# Shaping a nanobody against a helix-turn-helix domain

The target is a helix-turn-helix domain-containing protein, or possibly one domain of it. The site combines helical surfaces, bearing both greasy and charged side chains, with neighbouring loops. All structures and binding effects described here come from computation, not from experiment.

Target sequence: MTTTDQARPFRLVLTVEEAADRLGIGRTLMYALVSAGEVESVRIGRLRRVPTDALDDYVLRLRTLGGAA

Starting nanobody: QVQLVESGGGLVQPGGSLRLSCAASGSSVKLGTVGWYRQAPGEQRESVASMVAFLPPKYADSVKGRFTISRDNAKNTVALQMNSLKPEDTAVYYCHAISFSGGRRNNYWGQGTQVTVSS

The predicted pose of the binder on its target:
């Protein structure tokens, strides 16, 4: 197993487009998910960003029945 | 400060139907995943239905084809239509919702509504 991590830059927060790309979905759908309160976003000044762990949490909910933990 | 309030429970004969409602109030906080859980005496609380935004609902095997979850985002309400009820559906039913605030996932629960299926 190769564990080299210089192949991709790491970011703690993503643009909406980067978050959509990370999930393999369209930008319009990602905005809809954020607007509906399904995926977390934060603002840094005027910029909207999606934390990377918000995507992990979303994927977990796709894989399970219910969301209580 | 989201408050979930269930209604619509009661006593019904086997084969009957009930419609549960859940209203979210108190805050403009948006709700993501919503669902219904139930707990019978002496048993663990179990998920019976859930709805992730923009996706088809999911159901426990024991209720598929009989129960239907729905939501109305304009009214911030969630419903559970329960058809062909059986005695084993007897339980307290709880509304559940996830909300994100301050970068944190929050779980909200209603206080529950009793459903009793008996002759």
């Amino acid at each position: 197993m190769t564990t080299t991590d210089q192949a991709r830059p790491f970011r703690l927060v993503l643009t909406v487009e980067e978050a959509a790309d990370r999930l393999g979905i369209g930008r319009t759908l990602m905005y809809a998910l954020v607007s509906a309160g399904e995926v977390e976003s934060v603002r840094i000044g005027r910029l909207r960003r999606v934390p990377t762990d918000a995507l992990d949490d979303y994927v977990l909910r796709l894989r399970t029945l219910g969301g209580a933990a | 400060q989201v408050q979930l309030v269930e209604s619509g429970g009661g006593l019904v004969q086997p084969g009957g139907s009930l419609r549960l409602s859940c209203a979210a109030s108190g805050s403009s906080v948006k709700l993501g995943t919503v669902g219904w859980y139930r707990q019978a005496p002496g048993e663990q609380r179990e998920s019976v239905a859930s709805m992730v935004a923009f996706l088809p609902p999911k159901y426990a095997d024991s209720v598929k084809g009989r129960f239907t979850i729905s939501r109305d985002n304009a009214k911030n309400t969630v419903a559970l239509q329960m058809n062909s009820l059986k005695p084993e559906d007897t339980a307290v039913y709880y509304c559940h919702a996830i909300s994100f605030s301050g970068g944190r996932r929050n779980n909200y629960w209603g206080q529950g509504t009793q459903v009793t299926v008996s002759s």

Numbering is sequential along each chain, not by an antibody scheme. Every mutation is in the nanobody, and each candidate is compared with the parent sequence, the best design so far.

## CDR1 and CDR2 beside the target's helices

What happens with Leu31Val and Leu55Val, when Leu31 only grazes target Ala36 and Leu55 grazes target Tyr58 and Leu62? The pair is predicted to be beneficial, and this candidate becomes the parent sequence. Val31 remains peripheral, while Val55 settles against target Leu62. The shorter side chain may fit better there, though neither mutation is tested alone.

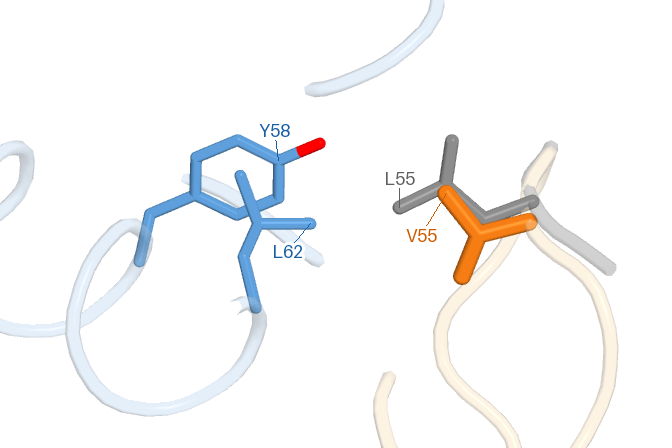
Leu55Val near target Tyr58 and Leu62, with the old side chain gray, the new one orange and target residues blue. Dashes in these pictures mark polar contacts in a single prediction; the text counts only contacts that most of the models share.

How does Gly32Ser fare, where the glycine lies lightly against target Ala36, Gly37 and Glu38? It ranks worse. Serine presses on Gly37 and Glu38, and the nanobody's Thr33 loses its backbone hydrogen bond to that glutamate. Even a small side chain seems to crowd this close approach.

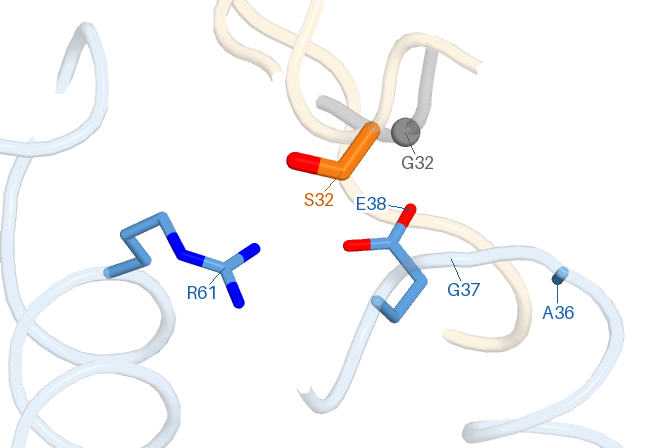
Gly32Ser beside target Ala36, Gly37, Glu38 and Arg61.

Lys30 hydrogen-bonds to the backbone of target Ser35 and rests on Ala36, while Val55 meets target Leu62. What do Lys30Arg and Val55Asp do together? They are predicted to be strongly deleterious, and no reliable binding mode emerges. A carboxylate against leucine is a plausible cause, but this pair alone cannot establish that.

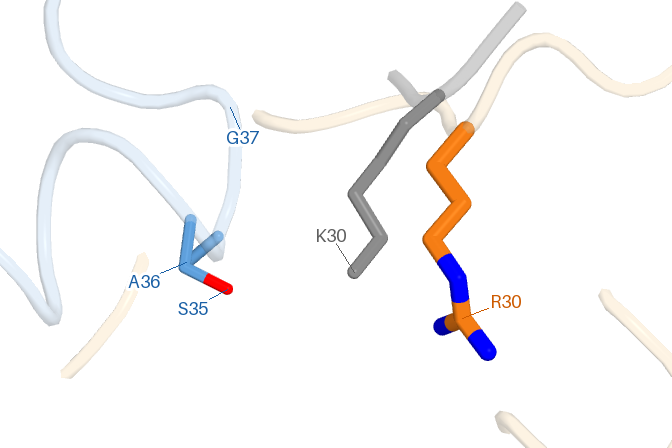
Lys30Arg, overlaid on the parent's pose, near target Ser35, Ala36 and Gly37.

## CDR3 at the charged patch

Arg105 forms a salt bridge with target Asp57 but also sits near the like charge of target Arg61. What comes of Arg105Phe? It is expected to reduce affinity sharply, leaving the nanobody without a dependable placement. The salt bridge apparently matters more than any repulsion relieved.

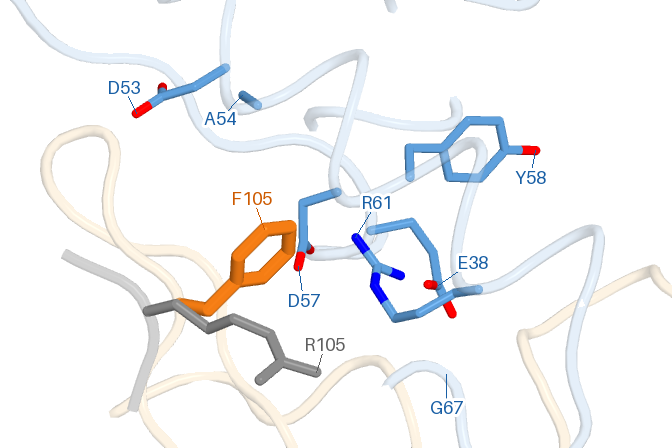
Arg105Phe, overlaid on the parent's pose, near target Asp57, Arg61 and their neighbours.

## The edge of CDR1 and the middle of CDR2

Val31 skims target Ala36, and Val52 leans on target Arg61. How does the complex respond to Val31Leu with Val52Arg? The candidate ranks far worse, and its pose is uncertain. Since the starting design accommodates Leu31, suspicion falls on placing one arginine against another.

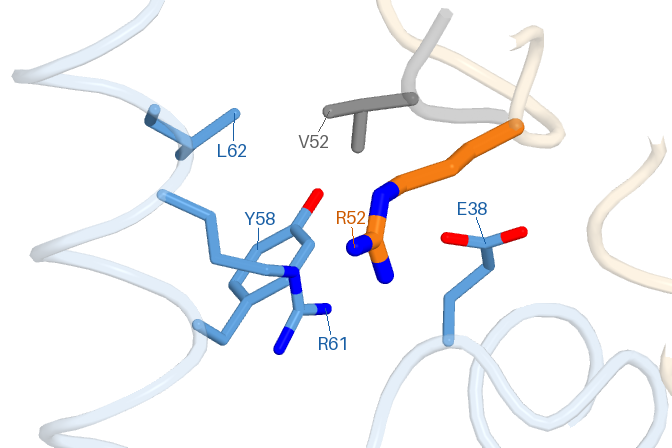
Val52Arg among target Glu38, Tyr58, Arg61 and Leu62.

What about Lys30Arg alone, replacing the lysine that contacts target Ser35 and Ala36? It is predicted to be neutral, and the parent sequence stays. Arginine lies against Ser35 without the hydrogen bond, so that bond seems dispensable. This also points to Val55Asp as the trouble in the earlier pair.

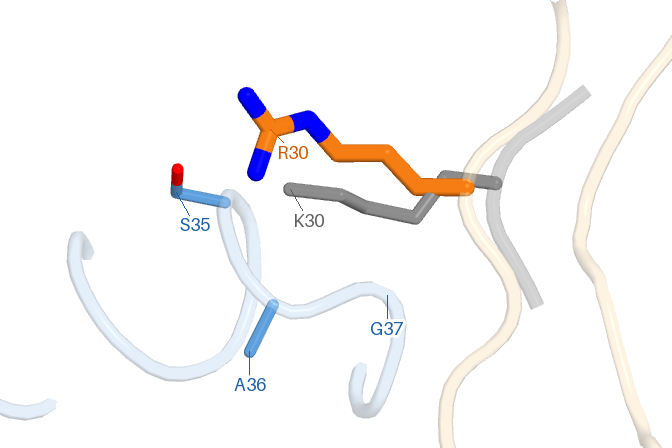
Lys30Arg beside target Ser35, Ala36 and Gly37.

What follows if Val52Met replaces the valine resting on target Arg61? The mutation is predicted to stabilize the complex and joins the parent sequence. Methionine reaches target Tyr58 and Leu62 as well as Arg61. Its flexible, uncharged chain probably fills space that valine leaves empty.

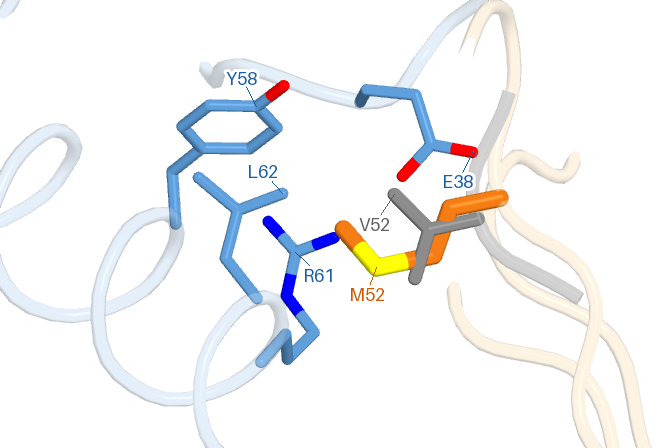
Val52Met among target Glu38, Tyr58, Arg61 and Leu62.

Lys30 now lies along target Ser35, Ala36 and Gly37, keeping its hydrogen bond, while Tyr59 brushes target Leu65. How do Lys30Leu and Tyr59Phe compare? They give a poorer predicted binder. Leu30 makes no lasting contact, and Phe59 stays marginal. A long, polar side chain may suit position 30 better, although the two effects are not separated.

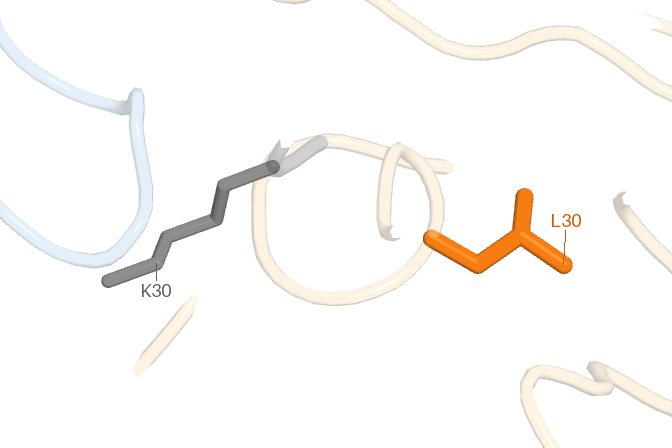
Lys30Leu, with the parent overlaid on the new pose and no target residue close enough to draw.

What does Met52Pro do where methionine spans target Tyr58, Arg61 and Leu62? It is predicted to destabilize the complex severely. Proline keeps only the Leu62 contact, so it probably lacks the reach, and its ring may also constrain CDR2.

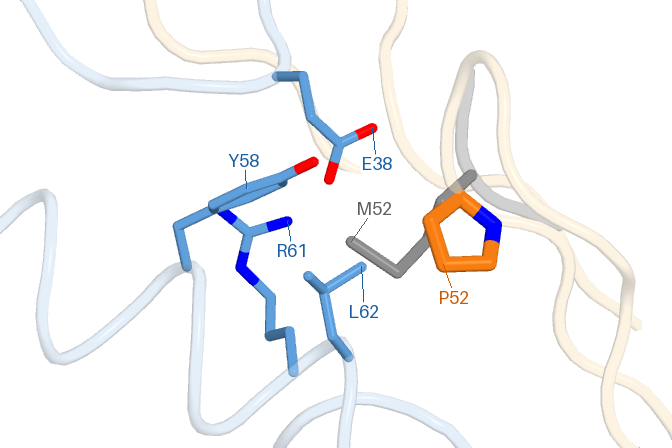
Met52Pro among target Glu38, Tyr58, Arg61 and Leu62.

## The contact loops and their flanks

Met51 hardly meets target Glu38, and Ser99 has no persistent partner. Do Met51Leu and Ser99Asn make a difference? The candidate ranks better, and both mutations are carried forward. Neither new residue holds a target contact, though the nanobody's Phe100 gains one with target Gly37. The contacts do not really explain the gain.

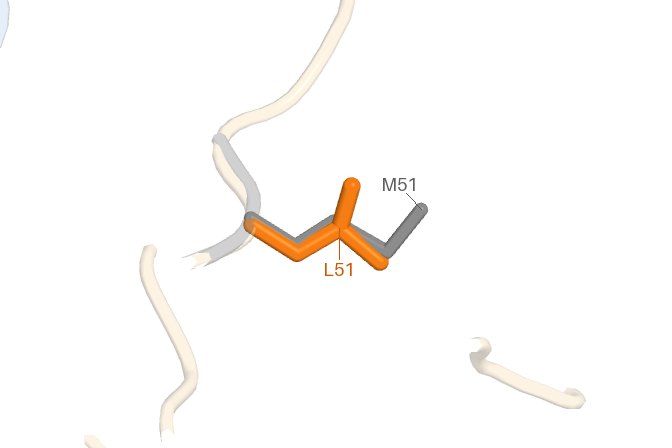
Met51Leu, with no target residue close enough to draw.

Met52 covers target Tyr58, Arg61 and Leu62, while Phe54 sits on target Leu29, Ala32 and Leu33. What is the effect of Met52Trp with Phe54Tyr? The predicted effect is strongly deleterious, with no trustworthy pose. Tryptophan may be too bulky, or tyrosine's hydroxyl may be unwelcome on a greasy patch.

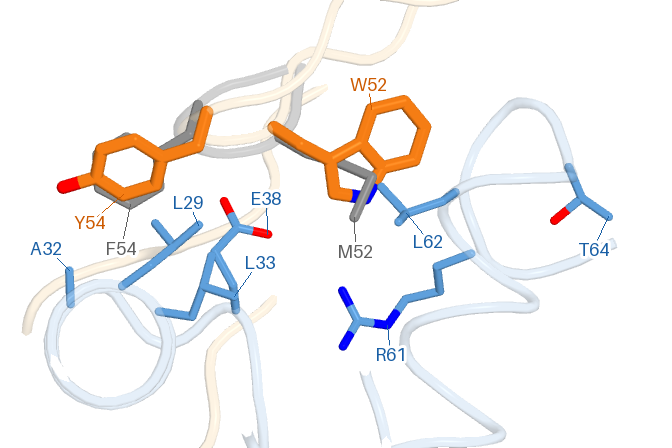
Met52Trp and Phe54Tyr near target Leu29, Ala32, Leu33, Glu38, Arg61, Leu62 and Thr64.

Gly32 skirts target Ala36 through Glu38, and Asn107 skirts target Gly67 through Ala69. Where do Gly32Leu and Asn107Ala leave the design? It is a much poorer predicted binder. Ala107 loses touch, Leu32 presses on target Gly37 and Glu38, and the nanobody's Thr33 again loses its backbone hydrogen bond. The echo of Gly32Ser suggests crowding, though Asn107Ala may contribute.

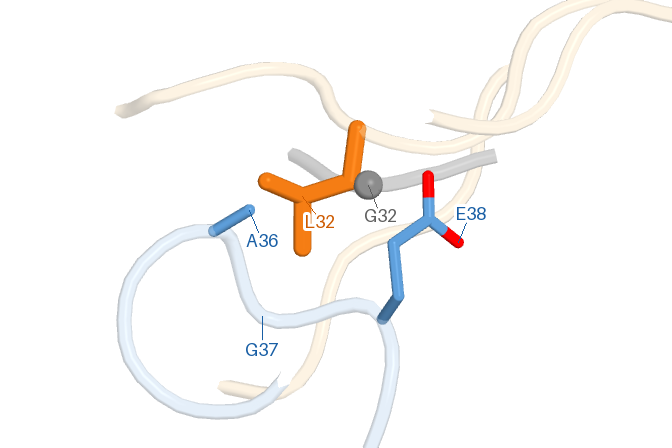
Gly32Leu beside target Ala36, Gly37 and Glu38.

How do Ser50Asn and Phe54Ile perform, with Ser50 just reaching target Leu65 and Gly66, and Phe54 on target Leu29, Ala32 and Leu33? Together they are expected to reduce affinity. Asn50 meets Leu65 and Ile54 keeps the same partners, but the nanobody's Tyr37 and Lys58 lose hydrogen bonds to the target backbone. Isoleucine may cover the patch less well than a ring, or asparagine may disturb its neighbours.

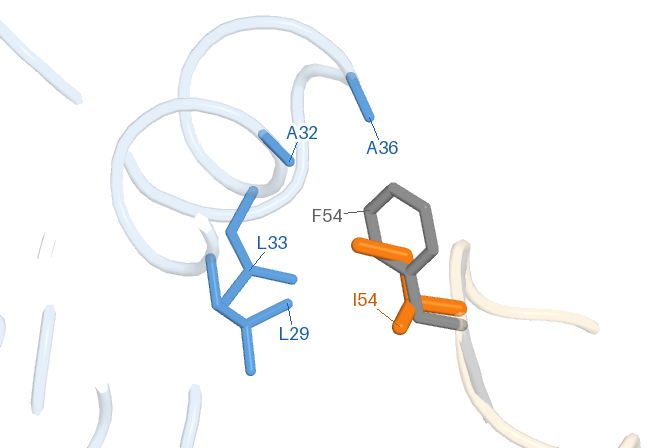
Phe54Ile against target Leu29, Ala32, Leu33 and Ala36.

## The target's tail and acidic residues

Ser50 has only slight contact with target Leu65 and Gly66, as does Arg104 with target Glu40. What results from Ser50Thr and Arg104Tyr? The pair is expected to enhance affinity and enters the parent sequence. Tyr104 finds no stable partner, while Thr50 both nestles against target Leu65 and hydrogen-bonds to its backbone, as a methyl and a hydroxyl together allow. The nanobody's Met52 extends to target Glu38 and Leu65, while its Tyr37 releases the target's tail.

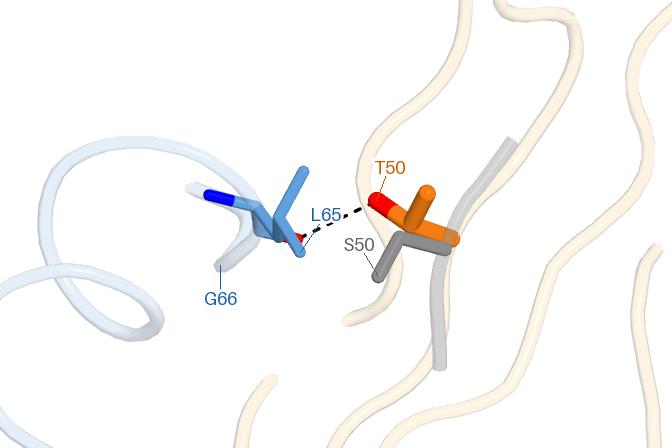
Ser50Thr beside target Leu65 and Gly66.

Val31 brushes target Ala36 and Gly37, while Thr33 hydrogen-bonds to target Glu38 and Arg61. What happens with Val31Leu and Thr33His? The candidate ranks far worse. His33 keeps a bond to Arg61 but none to Glu38, and the nanobody shifts, pulling its Thr50 and Met52 off target Leu65. Histidine probably cannot reproduce threonine's compact bridge, though Leu31 may share the blame.

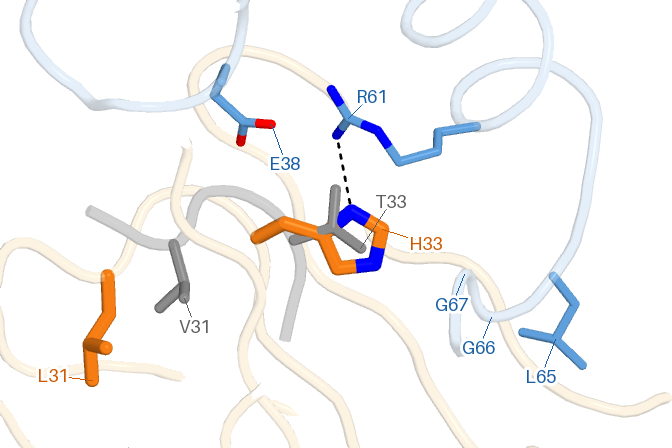
Thr33His and Val31Leu near target Glu38, Arg61, Leu65, Gly66 and Gly67.

What does the reversal Tyr104Arg do, given that the tyrosine has no regular target contact? It ranks about the same, so Tyr104 stays. Arginine merely grazes target Glu40, implying that Ser50Thr supplies the earlier gain.

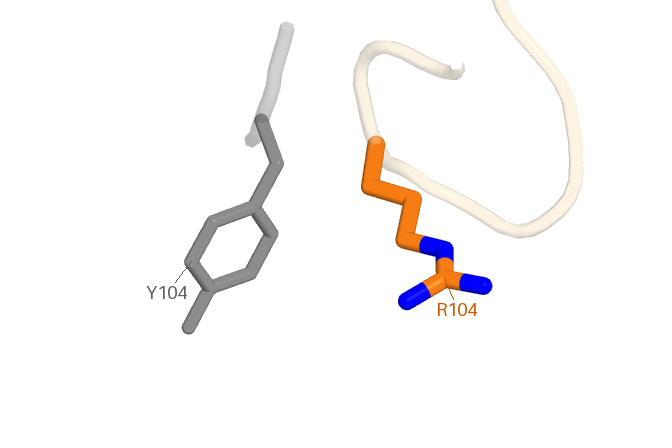
Tyr104Arg, with no target residue close enough to draw.

Phe100 lies on target Asp53, Ala54 and Asp57, and Gly103 hovers near target Glu40 and Asp53. How do Phe100Tyr and Gly103Gln affect the complex? They are predicted to destabilize it greatly. Tyr100 hydrogen-bonds to target Gly37 and Asp57, and Gln103 to the backbone of target Ser41. However, the pose moves, and the nanobody's Thr50 and Met52 lose target Leu65. The new bonds apparently fail to repay that displacement.

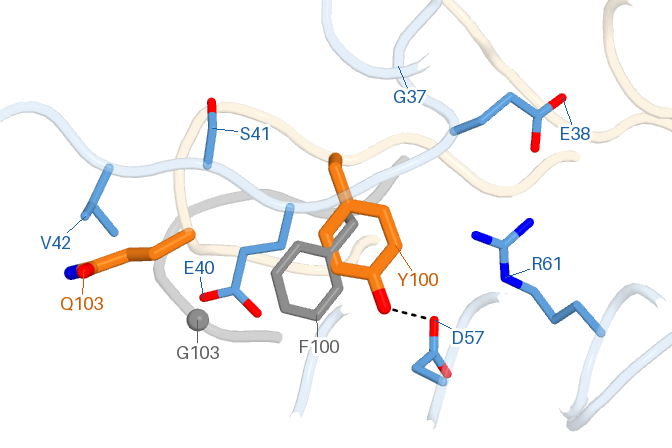
Phe100Tyr and Gly103Gln, with the parent overlaid on the new pose, near target Gly37, Glu40, Ser41 and Asp57.

Neither Tyr59 nor Tyr104 keeps hold of the target, so what do Tyr59Ile and Tyr104Arg change? The pair is predicted to be neutral and is not kept. Both replacements also stay clear of the target, which likely explains the tolerance, although the nanobody's Thr33 and Pro56 lose some contact.

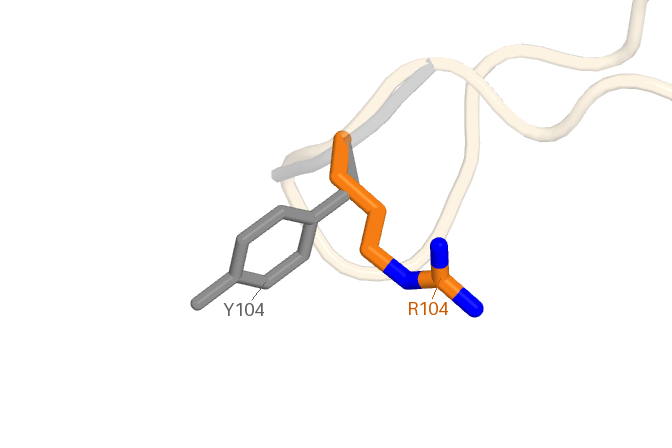
Tyr104Arg in this candidate, with no target residue close enough to draw.

Ala53 rests on target Glu38 and bonds to it through its own backbone, while Arg105 pairs with target Asp57 and lies against Arg61. What do Ala53Gly and Arg105Phe yield? The result is a far poorer predicted binder with no convincing pose. Arg105Phe does the same alone on an earlier parent, so the cost of Ala53Gly remains unknown.

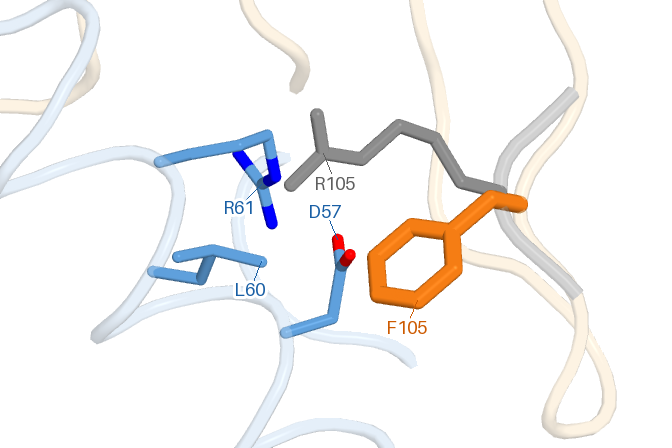
Arg105Phe, overlaid on the parent's pose, near target Asp57, Leu60 and Arg61.

## What the target wants

The best design carries Leu31Val, Ser50Thr, Met51Leu, Val52Met, Leu55Val, Ser99Asn and Arg104Tyr. It ranks far better than the start, and its interface is predicted with confidence.

Final nanobody: QVQLVESGGGLVQPGGSLRLSCAASGSSVKVGTVGWYRQAPGEQRESVATLMAFVPPKYADSVKGRFTISRDNAKNTVALQMNSLKPEDTAVYYCHAINFSGGYRNNYWGQGTQVTVSS

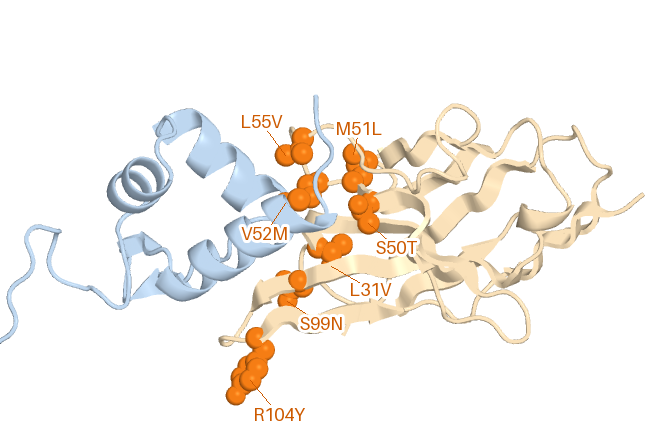
The final complex, with the target pale blue, the nanobody pale orange and side chains that differ from the start as orange spheres.

The predictions favor a largely hydrophobic CDR2. Flexible Met52 spans target Glu38, Tyr58, Arg61, Leu62 and Leu65, small Val55 meets target Leu62, and Phe54 covers target Leu29, Ala32 and Leu33. Thr50 adds both packing and a hydrogen bond at target Leu65.

Around this core, they favor a positive Arg105 opposite target Asp57, with Phe100 nearby, and no side chain at position 32, so that Thr33 can bridge target Glu38 and Arg61. Position 30 accepts lysine or arginine, and positions 59 and 104 appear tolerant.

They argue against proline at 52, side chains at 32 and an aromatic in place of Arg105. On the weaker evidence of paired mutations, they also discourage charge at 52 or 55, tryptophan at 52, histidine at 33, and new polar contacts that pull the nanobody away from target Leu65.